# Antibody Fv variants against ParE

The target is plasmid stabilization system protein ParE from Hyphomicrobiales.

Target sequence: MVQVTVAATADADTASILSDLETKAGKATAARYNSLFESVYDRLADYPDSGPLRQALGPNIRIGIVPPYIIIYRHVAADDTVTILRIVHGRREIASRLLGDRS

Starting Fv, numbered sequentially along each chain: VH: QVQLVQSGAEVKKPGSSVKVSCKASGGSSDNYVVSWVRQAPGQGLEYLGWIYPGNDQTKYNEKFKGRVTITADKSTSTAYMELSSLRSEDTAVYYCARGDLDESFSGRFEYWGQGTMVTVSS VL: DVVMTQSPLSLPVTLGQPASISCRSSQSLLSSRGINRLYWFQQRPGQSPRRLIYKASNRDSGVPDRFSGSGSGTDFTLKISRVEAEDVGVYYCMQSFQSPLTFGQGTKLEIK

Predicted structure:
């Protein structure tokens, strides 16, 4: 079981997302999404490479999906660690990247 | 909704090997883990190991290290467990089990195969 | 290895009465993220095991609501609020906190 650490940036993303969900959809919905994020972290502790690579974001960068959000994480095998880096609205970010300002 | 179908029963001599297959059907996910467990007659359950077919990562129960090999073929949705240097105490029903790696990850052993009886007799 | 100890090993129950099965682990199964890595399985006579409960208290889809799991850390309980004839079989707890994964000895539930 690898060590899963949530970076300060991802903690801030989580707080923002859950606050917005609570305002728009209520406490029960916010609690459900927090539980889904934690379920992904529990999975990554056993299966750190279960998320697909996103090399465009950097070396060893992978994603986990909790629709509509994506969890951006790094797994460094030498350190036996997973670091949760960001949680962003995945469909819009993925579409923006694929259709991108560069396109 | 996922169905796991295992290969048929086998009778083996001590010192030989057995390879059991586990074919999945009915699931939509291609992101999953397959685990192997055995049950000797009248006994409890004993874990052998698992494979993540996405990168062929495996983990084995150290009790069986050197004798057990777990592989997978993603194109056929089939996992395999091979146990070598068979002994009479390896007589058991061998099960495969699958857990899907989605956002609601619930752990291993979500779906079970029907079991494969392996009898090792001298 | 994490040792899983079930109690009782044999459980005769009258139809319609409650049943309770205890599972104790030799070390805490609570992850640093607050998840109990404890699972319950049912094996009916002549059948493959079936998962009933994952992560200590979550019922799998299709499992009747008369089954419930509780506990945390080292002490866990599976309860059946009203035993039915189809509940006959052997019940196993399992931990996924530490490799190798280990099962309890099983509890044989019988209708008397």
């Amino acid at each position: 079981m690898v060590q899963v650490t949530v970076a300060a940036t991802a903690d801030a993303d989580t707080a923002s997302i859950l606050s917005d969900l609570e305002t728009k959809a209520g406490k029960a919905t916010a609690a459900r999404y927090n539980s889904l994020f934690e379920s992904v972290y529990d999975r990554l502790a056993d299966y750190p490479d279960s998320g697909p690579l996103r090399q465009a974001l950097g070396p060893n960068i992978r994603i986990g999906i909790v629709p509509p959000y994506i969890i951006i994480y790094r797994h460094v095998a030498a350190d036996d660690t997973v670091t949760i880096l960001r949680i962003v609205h995945g469909r819009r970010e993925i579409a923006s990247r694929l259709l991108g300002d560069r396109s | 909704q996922v169905q796991l179908v295992q290969s048929g029963a086998e009778v083996k001599k001590p010192g030989s090997s057995v390879k059991v297959s586990c074919k999945a059907s009915g699931g939509s996910s291609d992101n999953y883990v397959v685990s192997w467990v055995r049950q000797a007659p009248g006994q409890g359950l004993e874990y052998l190991g698992w494979i993540y077919p996405g990168n062929d990562q495996t983990k084995y129960n150290e009790k069986f290290k050197g004798r057990v090999t777990i592989t997978a073929d993603k194109s056929t949705s089939t996992a395999y467990m091979e146990l070598s240097s068979l002994r009479s105490e390896d007589t058991a029903v061998y099960y495969c089990a699958r857990g899907d790696l989605d956002e609601s990850f619930s752990g291993r052993f979500e779906y079970w195969g029907q079991g494969t009886m392996v009898t090792v007799s001298s | 290895d994490v040792v899983m100890t079930q109690s009782p090993l044999s459980l005769p129950v009258t139809l319609g009465q409650p049943a309770s099965i205890s599972c104790r682990s030799s070390q805490s199964l609570l992850s640093s993220r607050g998840i109990n890595r404890l699972y319950w399985f049912q094996q009916r006579p002549g059948q493959s095991p079936r998962r009933l409960i994952y992560k200590a208290s979550n019922r799998d889809s299709g499992v009747p609501d008369r089954f419930s799991g509780s506990g945390s850390g080292t002490d866990f309980t599976l309860k059946i609020s009203r035993v039915e004839a189809e509940d006959v079989g052997v019940y196993y707890c399992m931990q996924s906190f530490q490799s190798p994964l280990t099962f309890g000895q099983g509890t044989k539930l019988e209708i008397k």

All structures and binding effects here are computed and would need confirming by experiment.

## 1. Heavy E103V + light R33M

Heavy Glu103 in CDR-H3 rests against target Val66 and Pro67, while light Arg33 in CDR-L1 forms a salt bridge with target Glu38. With these substitutions, the binder is predicted to bind much as before, so the starting design remains the parent.

Valine keeps the Val66 contact, and methionine trades the bridge for packing against target Tyr41, which may offset the loss.

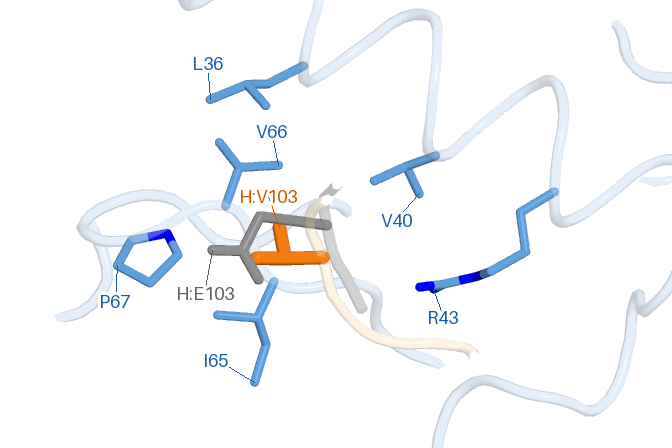
Heavy E103V, old side chain gray and new orange, with target residues including Val66 and Pro67 in blue. The close-ups each come from a single predicted structure, whose polar contacts are dashed; a bond that most other predictions lack is treated as absent in the text.

## 2. Heavy V33L + heavy W50F

Heavy Val33 (CDR-H1) and Trp50 (CDR-H2) both touch target Tyr47. Introducing these substitutions sharply decreases predicted affinity, and the parent stays.

The variant cannot be placed reliably, so contacts offer no explanation. Even conservative substitutions change shape, which may matter around Tyr47.

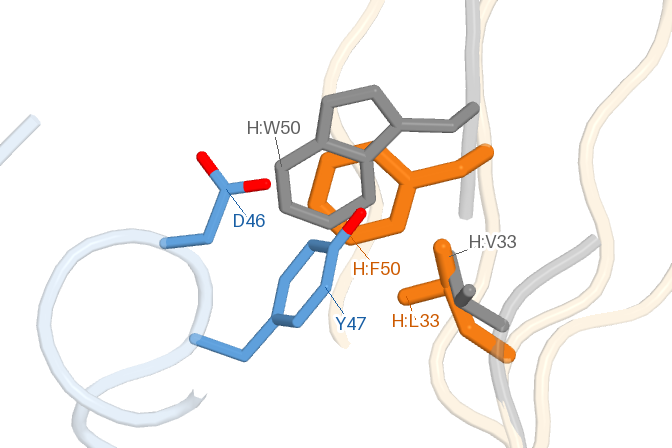
Heavy V33L + W50F with target Asp46 and Tyr47.

## 3. Heavy S104F + light S32N

Heavy Ser104 (CDR-H3) grazes target Leu36, and light Ser32 (CDR-L1) has no lasting contact. Checked in silico, the pair looks like an upgrade and becomes the parent.

Phenylalanine packs against Leu36, while asparagine meets target Gln3 and hydrogen-bonds to the backbone of target Val4. Either may help by reaching farther than serine.

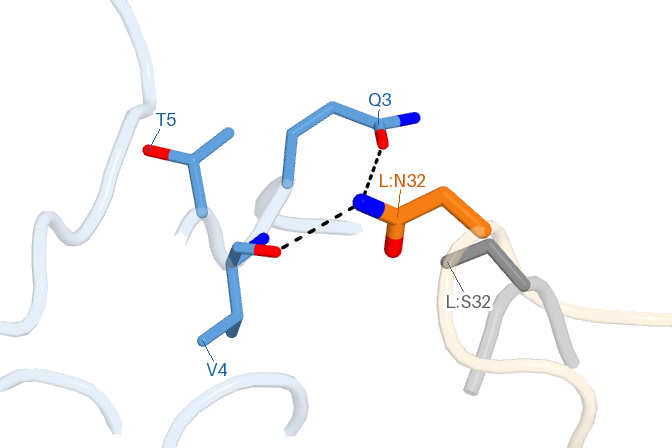
Light S32N with target Gln3, Val4 and Thr5.

## 4. Heavy W50L + heavy E103L

Heavy Trp50 contacts target Tyr47, and heavy Glu103 contacts target Val66 and Pro67. As a result of these substitutions, predicted affinity is neither gained nor lost, and the parent is kept.

Heavy Leu50 only brushes Tyr47. Heavy Leu103 touches Val66 and bonds through its backbone to target Ser39. Both positions may be tolerant, or their effects may cancel.

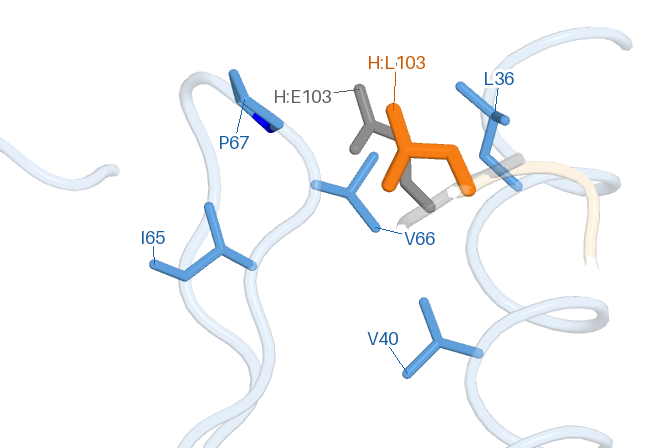
Heavy E103L with target Leu36, Val66 and Pro67.

## 5. Light R33L + light R37W

In CDR-L1, light Arg33 pairs with target Glu38, and light Arg37 with target Asp42 and Asp46. Where both are replaced, computed affinity plunges, and the variant is dropped.

No dependable pose emerges, but removing positive charges from this acidic surface is a plausible cause.

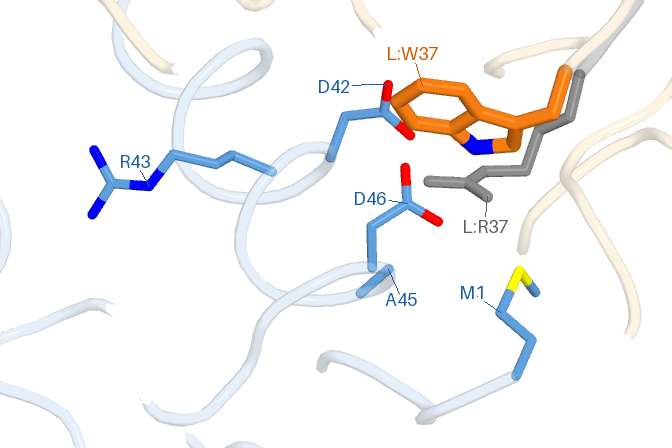
Light R37W laid onto the parent's pose, with target Met1, Asp42 and Asp46.

## 6. Heavy W50F + heavy F105D

Heavy Trp50 touches target Tyr47, and heavy Phe105 (CDR-H3) lies across target Asp42, Arg43 and Tyr47. The predicted call is reduced binding, so the parent stands.

Heavy Phe50 still reaches Tyr47, but heavy Asp105 makes no stable contact. A short carboxylate probably packs poorly here and is repelled by the target's aspartates.

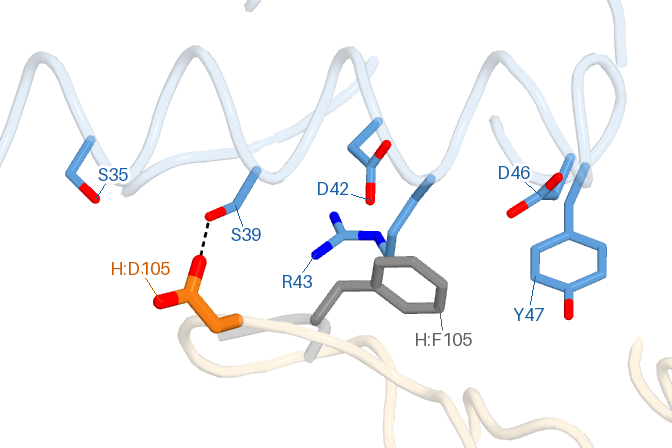
Heavy F105D with target Asp42, Arg43, Asp46 and Tyr47.

## 7. Heavy F105Y + light S99N

Heavy Phe105 covers target Asp42, Arg43 and Tyr47, while light Ser99 (CDR-L3) has no consistent contact. With these substitutions, the binder is expected to bind far more avidly, and both are carried forward.

Tyrosine retains the ring's packing and adds hydrogen bonds to target Asp46 and, through its backbone, target Ser39. Light Asn99 remains unengaged, so tyrosine seems the likelier contributor, though neither is tested alone.

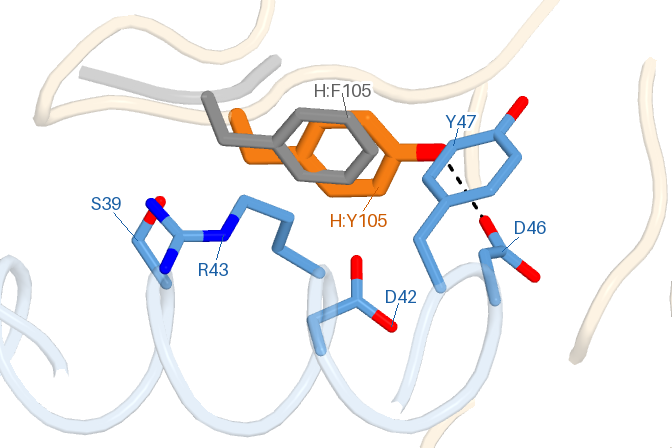
Heavy F105Y with target Ser39, Asp42, Arg43, Asp46 and Tyr47.

## 8. Heavy N31L + heavy G99E

Neither heavy Asn31 (CDR-H1) nor heavy Gly99 (CDR-H3) steadily touches the target in the parent. Introducing the pair increases predicted affinity, making this variant the parent.

Heavy Glu99 hydrogen-bonds to target Tyr47, taking over from heavy Arg108, while heavy Leu31 finds no partner. A carboxylate readily accepts a bond from a tyrosine hydroxyl, which may contribute, as may renewed CDR-H3 packing against target Leu36 and Val66.

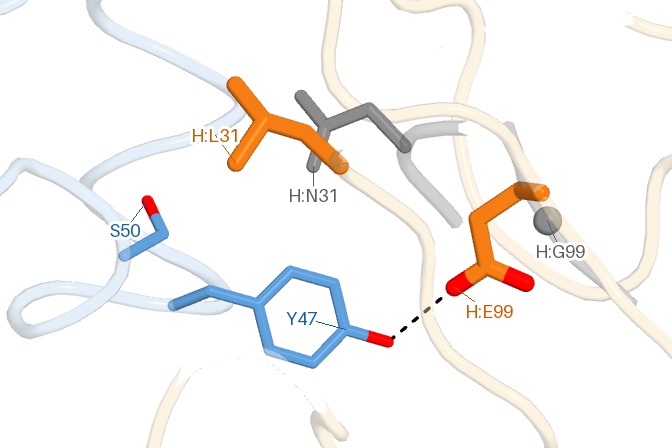
Heavy N31L + G99E with target Tyr47 and Ser50.

## 9. Heavy E99M + heavy R108K

Heavy Glu99 bonds to target Tyr47. Heavy Arg108 (CDR-H3) packs against that residue and forms a salt bridge with target Asp46. As a result of the substitutions, much predicted affinity is lost, and neither is kept.

Methionine touches Tyr47 without bonding, and lysine merely grazes target Ser39. Keeping a positive charge is apparently not enough to hold this network together.

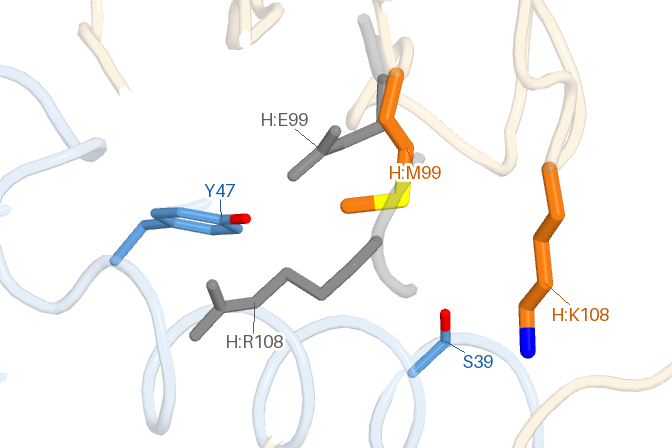
Heavy E99M + R108K with target Ser39 and Tyr47, the parent laid onto the variant's pose.

## 10. Heavy R108Y + light R37L

Heavy Arg108 and light Arg37 both pair with target Asp46, the latter also with target Asp42. Where these substitutions are made, modelled affinity falls steeply, and the parent is retained.

The Fv docks differently, with tyrosine at target Thr29 and Arg32 and leucine at target Ala25. This suggests that one or both binder arginines anchor the parent's orientation.

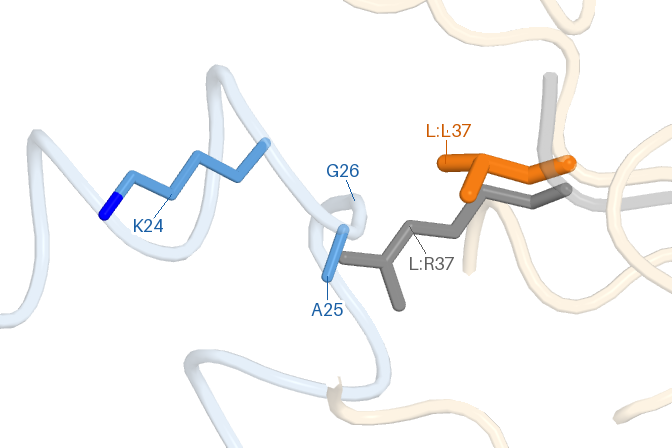
Light R37L with target Lys24, Ala25 and Gly26, the parent laid onto the variant's pose.

## 11. Light N32I + light R33K

Light Asn32 touches target Gln3 and bonds to the backbone of target Val4. Light Arg33 contacts target Val4, Glu38 and Tyr41. In silico, this looks like a downgrade and is set aside.

Isoleucine keeps the Gln3 contact, but its side chain cannot hydrogen-bond. Lysine keeps the Glu38 salt bridge but loses the packing. Either loss could be responsible.

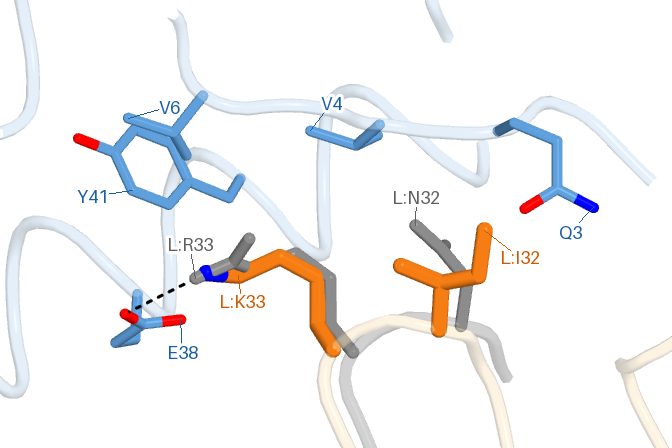
Light N32I + R33K with target Gln3, Val4, Glu38 and Tyr41.

## 12. Heavy L101D + heavy Y105W

Heavy Leu101 (CDR-H3) lies against target Arg43 and Tyr47, its backbone bonded to the former. Heavy Tyr105 bonds to target Asp46. The prediction is reduced binding, leaving the parent in place.

Aspartate gains a salt bridge with Arg43 but gives up the backbone bond and Tyr47 contact. Tryptophan packs similarly to tyrosine without the Asp46 bond. The new charge pair apparently cannot repay these losses.

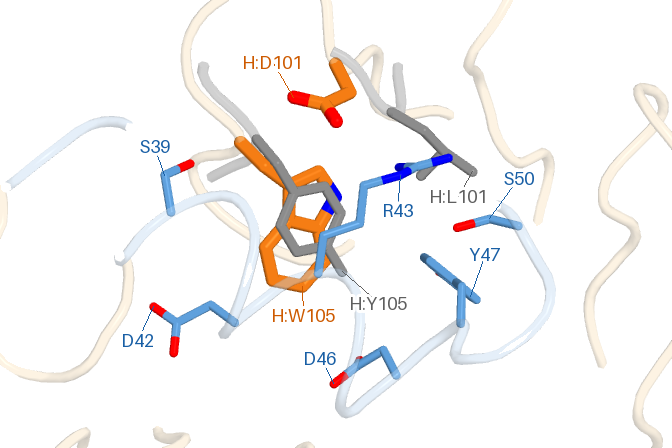
Heavy L101D + Y105W with target Arg43, Asp46 and Tyr47.

## 13. Heavy Y52K + light R33S

Heavy Tyr52 (CDR-H2) touches target Ser50 and bonds to its backbone, while light Arg33 spans target Val4, Glu38 and Tyr41. With these substitutions, the binder is predicted to bind far less avidly, so the parent stays.

Lysine bonds to the backbone of target Asp49, heavy Asn55 loses its own bond there, and serine holds no contact. Lost packing in both chains probably adds up.

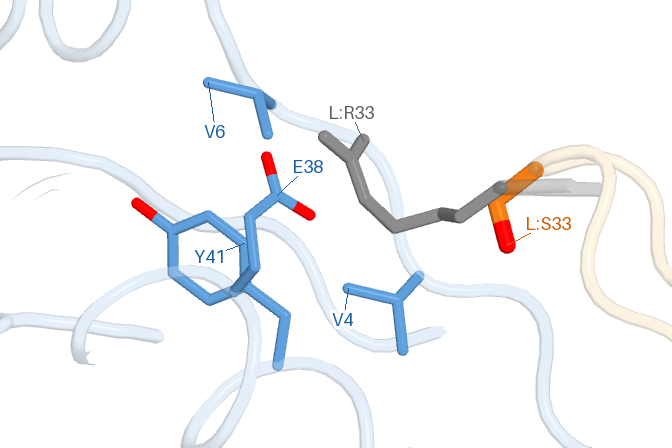
Light R33S with target Val4, Glu38 and Tyr41.

## 14. Heavy Y105F + light N32S

Heavy Tyr105 bonds to target Asp46, and light Asn32 to the backbone of target Val4. Reintroducing the starting residues decreases computed affinity, and the variant is dropped.

Phenylalanine keeps most of the packing and serine skims Val4, but both hydrogen bonds vanish, suggesting that at least one matters.

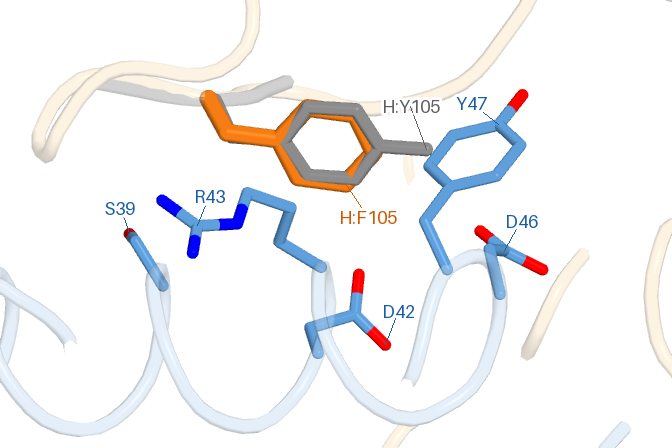
Heavy Y105F with target Asp42, Arg43, Asp46 and Tyr47.

## 15. Heavy Y105D + light F97D

Heavy Tyr105 covers target Asp42, Arg43, Asp46 and Tyr47, and light Phe97 (CDR-L3) leans on target Met1. As a result of the substitutions, predicted affinity is lost, and the parent remains.

Heavy Asp105 only brushes target Leu36 and Ser39, and light Asp97 hardly reaches Met1. Lost ring surface and added negative charge are likely causes.

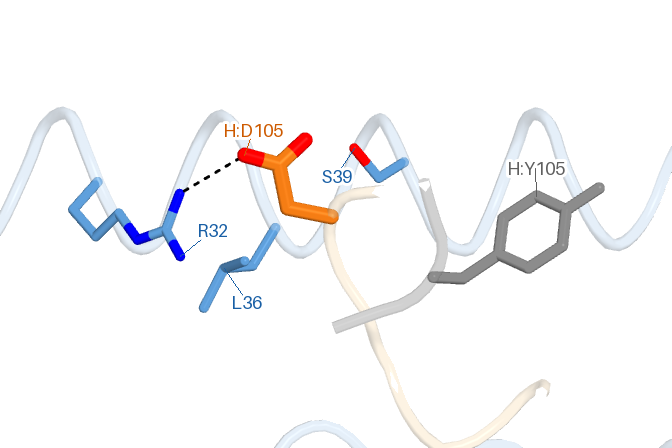
Heavy Y105D with target Arg32, Leu36 and Ser39, the parent laid onto the variant's pose.

## 16. Heavy V33M + light R33Y

Heavy Val33 touches target Tyr47, and light Arg33 pairs with target Glu38. Where these substitutions are made, predicted affinity drops sharply, and neither is adopted.

Methionine still meets Tyr47. Tyrosine loses the salt bridge but packs broadly and bonds to target Asp42. These contacts explain little, although CDR-H2 loses its bonds to the backbone of target Asp49 and Ser50, perhaps displaced by the longer methionine.

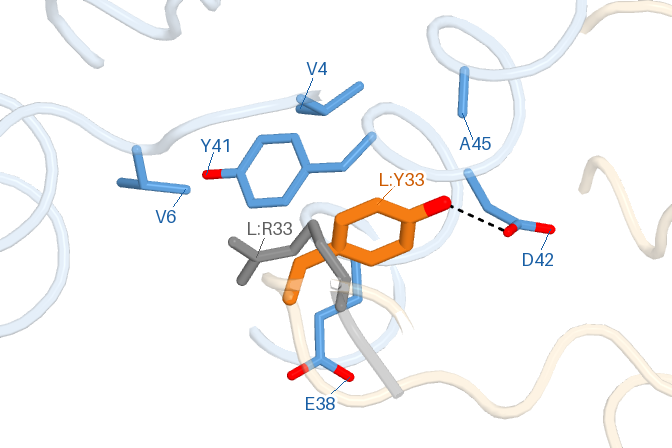
Light R33Y with target Glu38, Tyr41, Asp42 and Ala45.

## 17. Heavy Y105V + light R37Y

Heavy Tyr105 and light Arg37 both engage target Asp42 and Asp46. The predicted call is greatly reduced binding, so the parent stands.

Valine packs only against target Arg43, with a backbone bond to target Ser39, and light Tyr37 touches only target Met1. Target Asp46 loses both partners and sits near heavy Glu99, probably adding repulsion.

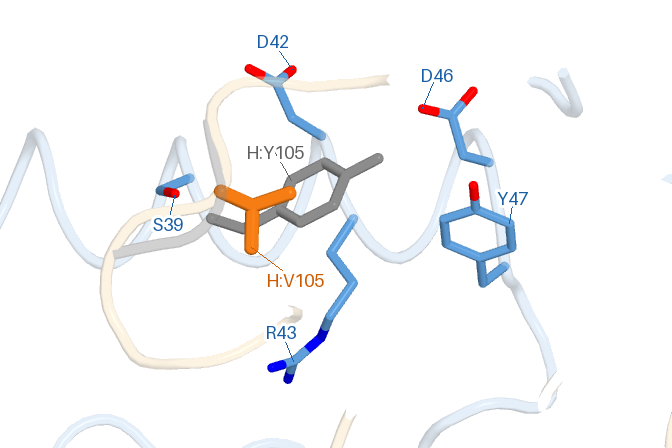
Heavy Y105V with target Ser39, Asp42, Arg43 and Asp46.

## The final design and what ParE wants

Variant 8 is the best overall, carrying heavy N31L + G99E + S104F + F105Y and light S32N + S99N. It is predicted to bind far better than the start, with a confidently modelled interface.

Final sequence: VH: QVQLVQSGAEVKKPGSSVKVSCKASGGSSDLYVVSWVRQAPGQGLEYLGWIYPGNDQTKYNEKFKGRVTITADKSTSTAYMELSSLRSEDTAVYYCAREDLDEFYSGRFEYWGQGTMVTVSS VL: DVVMTQSPLSLPVTLGQPASISCRSSQSLLSNRGINRLYWFQQRPGQSPRRLIYKASNRDSGVPDRFSGSGSGTDFTLKISRVEAEDVGVYYCMQSFQNPLTFGQGTKLEIK

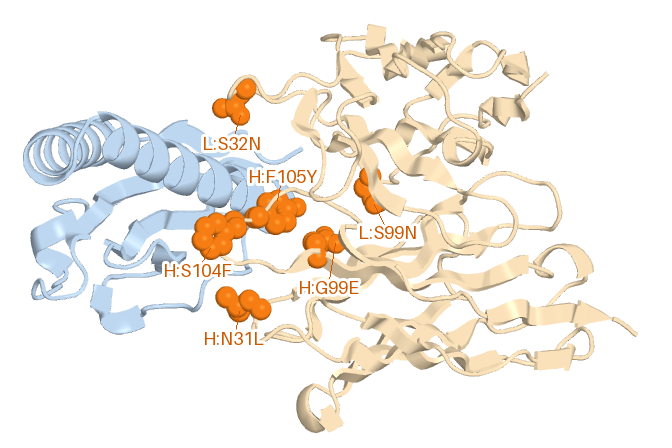
The final complex, target pale blue and binder pale orange, with side chains that differ from the start as orange spheres.

The predictions favor arginines at light 37 and heavy 108 facing the target's acidic helix around Asp42 and Asp46, supported by light Lys55. Heavy 105 does best with tyrosine, which both packs and hydrogen-bonds there. Around target Tyr47, they favor heavy Val33 and Leu101 for packing and heavy Glu99 as an acceptor, with heavy Tyr52 against target Ser50.

At the edges, the favored residues are light Asn32 for the backbone of target Val4, heavy Phe104 for target Leu36, and light Arg33 for both charge and packing, though methionine is tolerated there in one variant. Heavy 103 appears permissive.

The predictions argue against aspartate at heavy 101 or 105, larger residues at heavy 33, and replacing light Arg37 or heavy Arg108. Because every substitution comes paired with another, each single-position preference remains an inference.